The target is an MD-2-related lipid-recognition domain-containing protein from Opisthorchiidae, possibly just one domain of it.

Target sequence: MQLSSIVISGMILNLSNLAYAISFRDCGSPGASVTTFSIIPCHSLPCVLTKGHEFTVLFTFTAINSISAGKAKVHAAFETGFGPFPFPDSEVCKCLTPDCPIMLGKFYTYSYTGMVPEGLHAGSAVIQWQLLDTEDNSFLCIQFNVDVK

Starting minibinder: GMERLFPPEEENTEEYRELMEIMLELLEEKVRERGYESSPYYVEGEGYFIEVRKKDGEELSKEERLEIMYLTFEAYDEAERELKARRAQ

Every structure and binding outcome here is a prediction from computer-modelled interfaces, with nothing measured.

## Round 1: D77->E

D77->E, applied to this binder, is predicted to loosen binding. The substitution keeps a negative charge in the binder's third helix and extends it by one carbon. Neither version docks in a convincing position, so no contact explains the drop. The starting design remains the parent sequence, the best so far and the base for the next round.

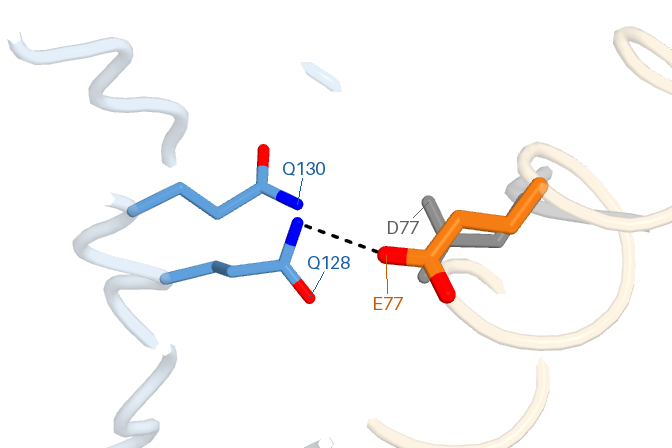
D77->E near target Q128 and Q130, with the old side chain gray, the new one orange and target residues blue. Each close-up shows one of several predicted models, with close polar atoms joined by dashes; a bond that most other predictions lack is treated as absent in the text.

## Round 2: L66->Y + M69->T

The short version for L66->Y + M69->T: likely worse binding. Helix 3 trades a leucine for a larger aromatic ring, and a flexible methionine for a short, branched residue less suited to helices. The docking stays uncertain, and neither change can be blamed alone. Both are dropped.

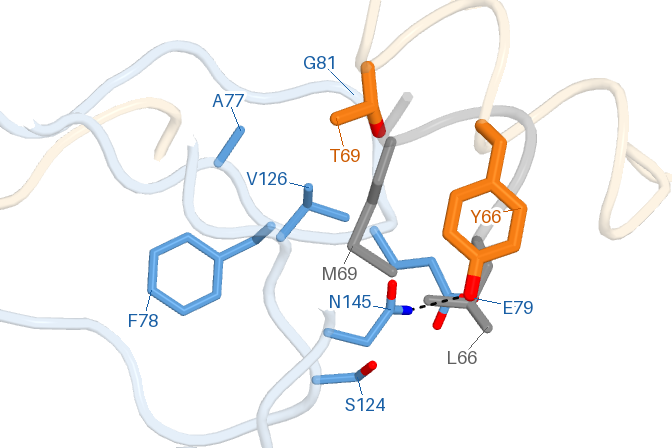
L66->Y + M69->T with target A77, F78, E79, V126 and N145.

## Round 3: M69->K

Predicted binding verdict for M69->K: steady. The methionine had no reliable placement, but the lysine lies against target A77, F78, E79, S124, A125 and V126 and forms a salt bridge with E79. Lysine can do both because its charge sits at the end of a long hydrocarbon stem. These plausible contacts bring no overall gain, and the parent sequence stays.

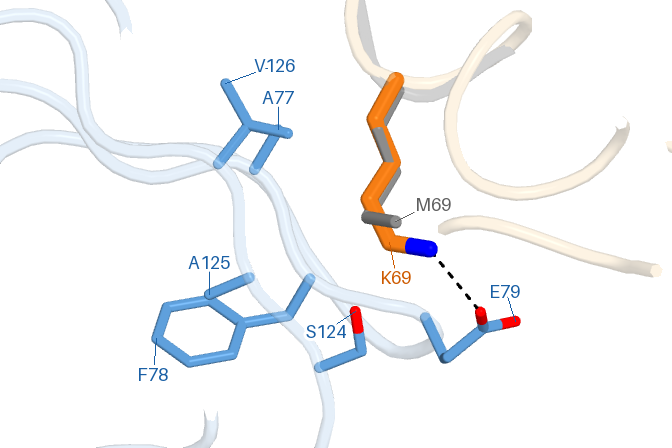
M69->K with target A77, F78, E79, S124, A125 and V126.

## Round 4: L5->I + L66->A

In terms of binding the target, L5->I + L66->A presumably makes the binder inferior to the parent sequence. The first substitution reshapes a hydrophobic side chain in strand 1, and the second removes most of one in helix 3. Lost packing could matter, but the models are too unsettled to show it. The pair is discarded.

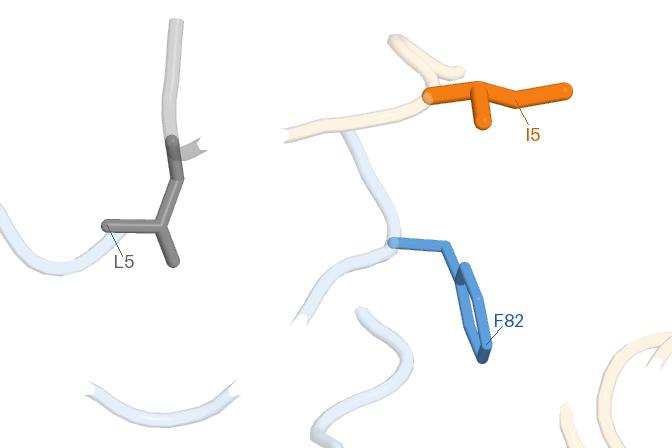
L5->I near target F82, with the old binder laid onto the new pose.

## Round 5: Y70->I + D77->R

Carrying Y70->I + D77->R, the binder is expected to interact more weakly than the parent sequence. Helix 3 loses an aromatic ring and has a charge reversed. With no dependable binding geometry, the two effects cannot be separated, and neither substitution is kept.

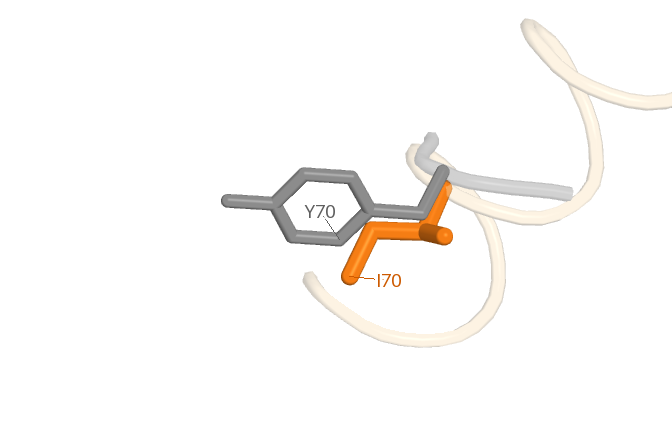
Y70->I, with the old binder laid onto the new pose and no target residue close enough to draw.

## Round 6: R4->K

R4->K yields a looser binder in the prediction. This strand 1 position stays positive but loses arginine's broad, hydrogen-bonding tip. No trustworthy contacts account for the result, and the arginine stays.

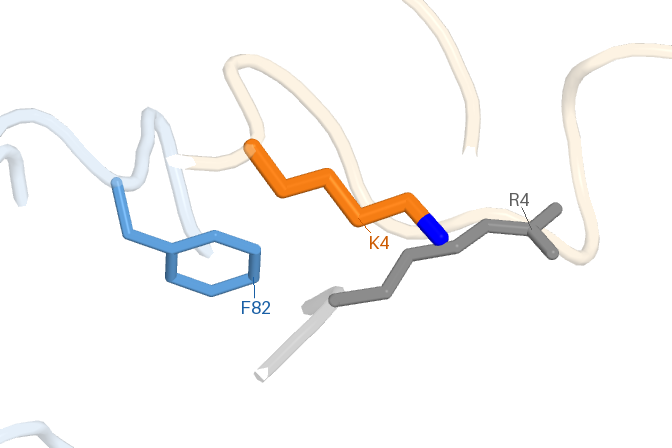
R4->K near target F82, with the old binder laid onto the new pose.

## Round 7: D77->H

For D77->H, the short version is likely no change in binding. A mostly neutral ring replaces the acid, yet the binder still finds no definite seat. Removing the charge is apparently not enough, so the parent sequence is unchanged.

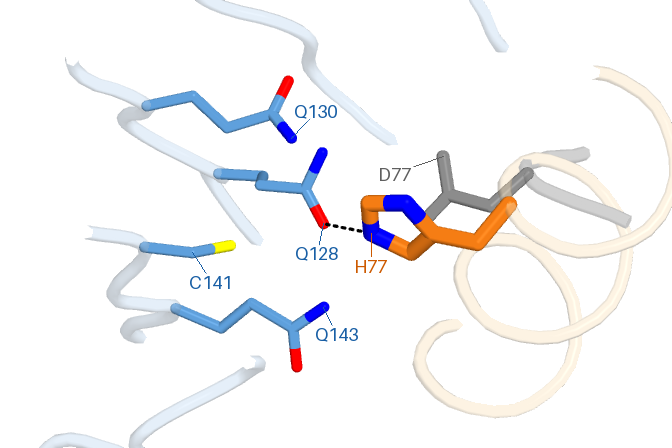
D77->H with target Q128, Q130, C141 and Q143.

## Round 8: Y70->Q

The computed binding verdict on Y70->Q: worsened. Glutamine can hydrogen bond, as tyrosine can, but lacks its flat packing surface. The complex remains too uncertain to confirm that explanation, and the substitution is set aside.

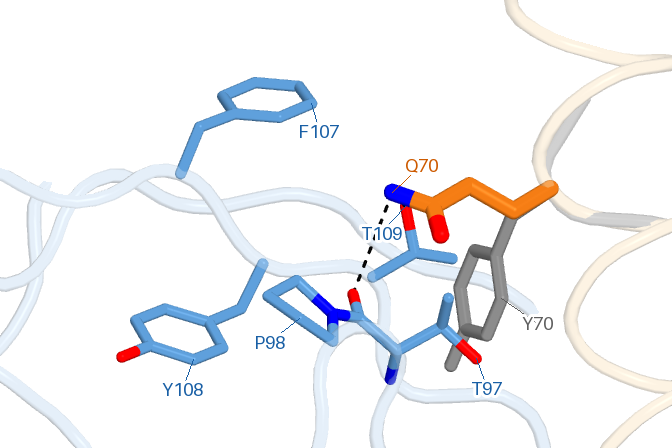
Y70->Q with target T97, P98, F107, Y108 and T109, the old binder laid onto the new pose.

## Round 9: Y70->S

Y70->S presumably leaves the binder inferior to the parent sequence at binding the target. Serine retains a hydroxyl but none of the ring. There are again no firm contacts to compare, though two polar replacements now suggest that this position needs tyrosine's bulk. Y70 stays.

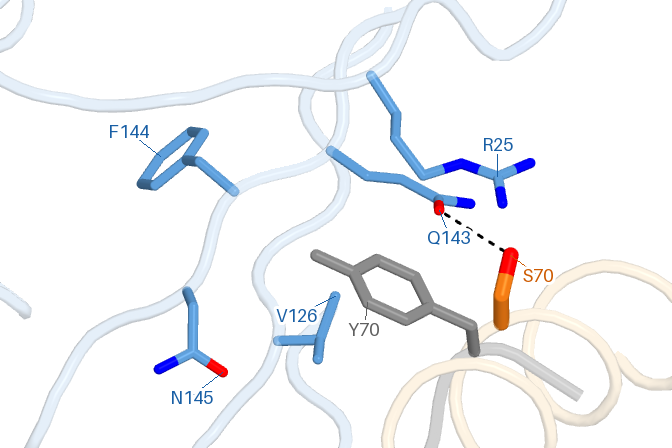
Y70->S with target R25, V126, Q143, F144 and N145.

## Round 10: Y70->M + Y76->T

With Y70->M + Y76->T, the modelled interaction is weaker than the parent sequence's. Helix 3 gives up two aromatic rings at once. A hydrophobic methionine does not rescue the pair, but the ambiguous docking leaves it unclear which loss matters. Both tyrosines are retained.

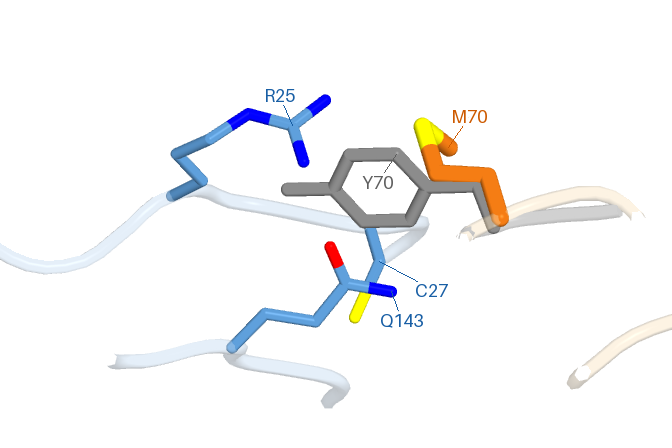
Y70->M with target R25, C27 and Q143, the old binder laid onto the new pose.

## Round 11: M2->R

M2->R gives a binder predicted to be equivalent to the parent sequence. The methionine at the start of strand 1 had no defined partner, and the arginine makes no lasting contact with the target. The added charge seems to have little to do, and it is not adopted.

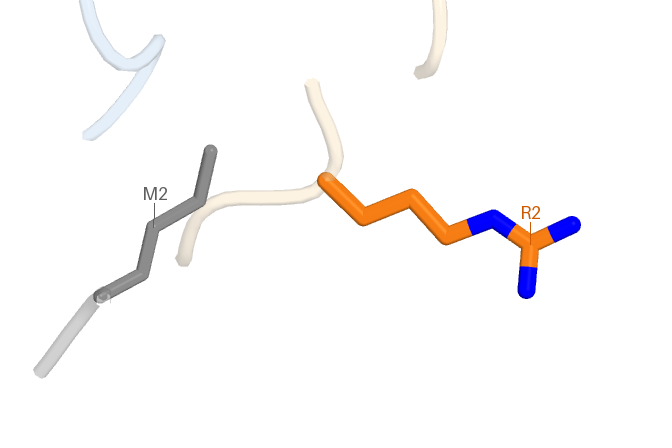
M2->R, with the old binder laid onto the new pose and no target residue within drawing range.

## Round 12: L5->V

In short, L5->V likely makes no difference to binding. Valine is smaller than leucine and well suited to strands, but the binder's placement stays unresolved. The starting design is still the parent sequence.

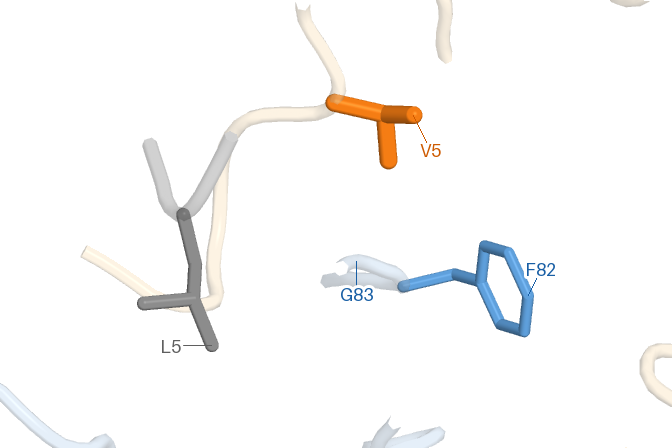
L5->V near target F82 and G83, with the old binder laid onto the new pose.

## Round 13: D77->N

Predicted binding verdict for D77->N: greatly improved. The aspartate had no credible placement, whereas the asparagine hydrogen bonds to target Q128 in a well-defined complex.

The two side chains are almost the same size, but asparagine is uncharged and can donate hydrogen bonds as well as accept them. Since glutamate did worse and histidine changed little, the site probably favors a compact, neutral polar group. This design becomes the parent sequence.

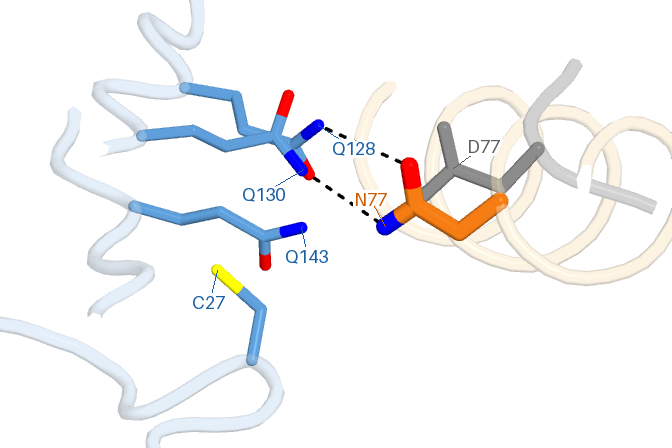
D77->N with target C27, Q128, Q130 and Q143.

## Round 14: R65->H + N77->F

For binding, R65->H + N77->F presumably makes the design far inferior to the new parent sequence. Before the change, binder R65 rests against target E79 and forms a salt bridge with it, while binder N77 hydrogen bonds to target Q128. Afterwards, the model no longer places the binder with any certainty.

Histidine is shorter than arginine and usually uncharged, and phenylalanine's side chain cannot replace the hydrogen bond. Either loss could be responsible. R65 and N77 both stay.

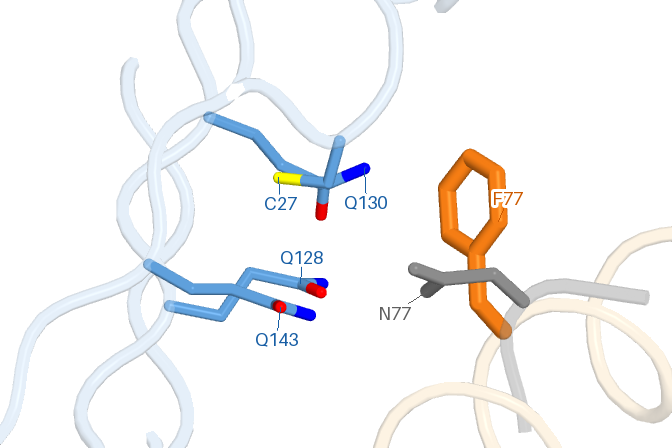
N77->F with target C27, Q128, Q130 and Q143.

## Round 15: E51->N + M69->K

Carrying E51->N + M69->K, the binder forms a predicted interaction stronger than that of the parent sequence. Binder position 51, in strand 3, has no persistent target contact before or after. Binder M69 already covers target A77, F78, S124, A125 and V126. Lysine preserves all of that and also reaches target E79, making a salt bridge. Nearby, binder F73 gains packing against target Q143, while binder R65 loses its packing against E79 but keeps its salt bridge.

Lysine seems a natural fit for a partly hydrophobic patch beside an acid. Still, M69->K alone was neutral in the starting design, so the gain may depend on N77, on E51->N, or on both. The pair is carried forward.

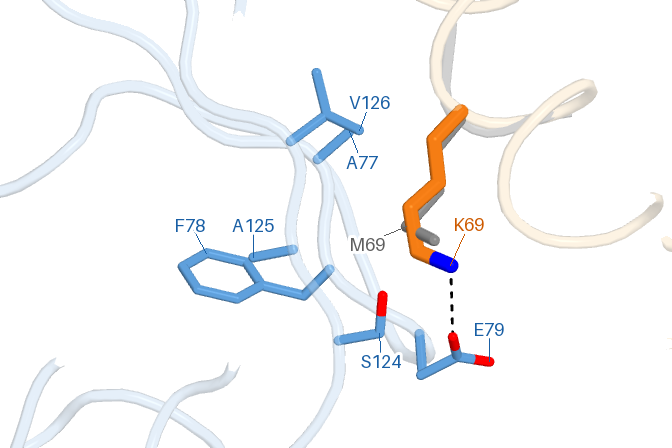
M69->K with target A77, F78, E79, S124, A125 and V126.

## Round 16: M2->Q

M2->Q, applied to this parent sequence, is predicted to tighten binding. Methionine only grazes target T80, and glutamine brushes target E79 and T80. Further along the binder, F6 picks up packing against target H75 and G83.

Such faint contacts at position 2 hardly explain the gain. A neutral polar residue may let this end of the binder settle better, although arginine did not help in the starting design. The substitution is kept.

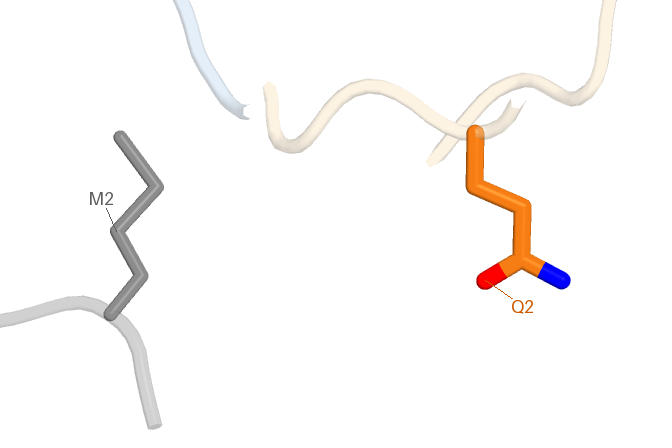
M2->Q, with the old binder laid onto the new pose and no target residue near enough to show.

## The resulting design

The best design overall carries M2->Q + E51->N + M69->K + D77->N. It has a confidently modelled interface and is predicted to bind far better than the start.

Final sequence: GQERLFPPEEENTEEYRELMEIMLELLEEKVRERGYESSPYYVEGEGYFINVRKKDGEELSKEERLEIKYLTFEAYNEAERELKARRAQ

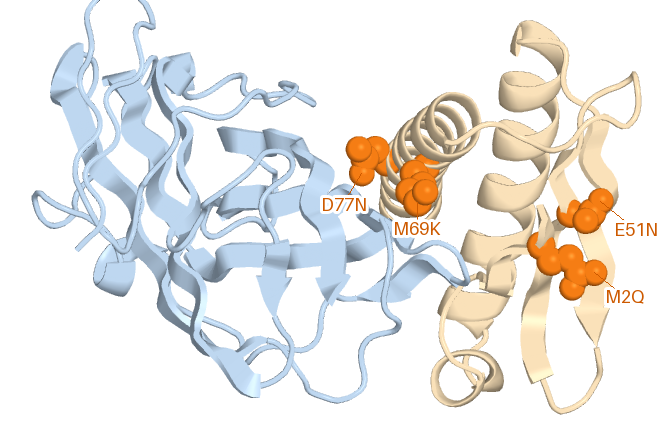
The whole final complex, with the target pale blue, the binder pale orange and side chains that differ from the start as orange spheres.

## What this target wants

The predictions favor a binder that lays a helix across the target's strands and pairs with an exposed strand edge. Binder R4 makes backbone hydrogen bonds with target T80 and F82, and binder F6 also bonds to the F82 backbone. The F82 ring is a hub for packing, met by binder F6, M23, T72, F73 and Y76.

Aromatic side chains supply much of the helix's contact. Binder F73 spans target H75, A76, A77, V126, Q128 and Q143. Binder Y70 rests on target R25, V126 and Q143, and binder Y76 hydrogen bonds to target H75. Beside these rings, binder L66 packs against target N145.

Among the polar positions, the clearest predicted preference is a small, neutral amide at binder position 77, facing target Q128. Long, positive side chains at binder positions 65 and 69 complement target E79. At the helix's far end, binder E80 pairs with target K73, and binder K84 hydrogen bonds to the target's E135 to N137 loop, though neither position was varied.

The predictions argue against an acid at binder position 77, against replacing Y70 or swapping R4 for lysine, and against giving up R65 and N77 together. Large side chains at binder position 77 brought no benefit, and both designs that altered L66 fared worse, although each carried a second substitution.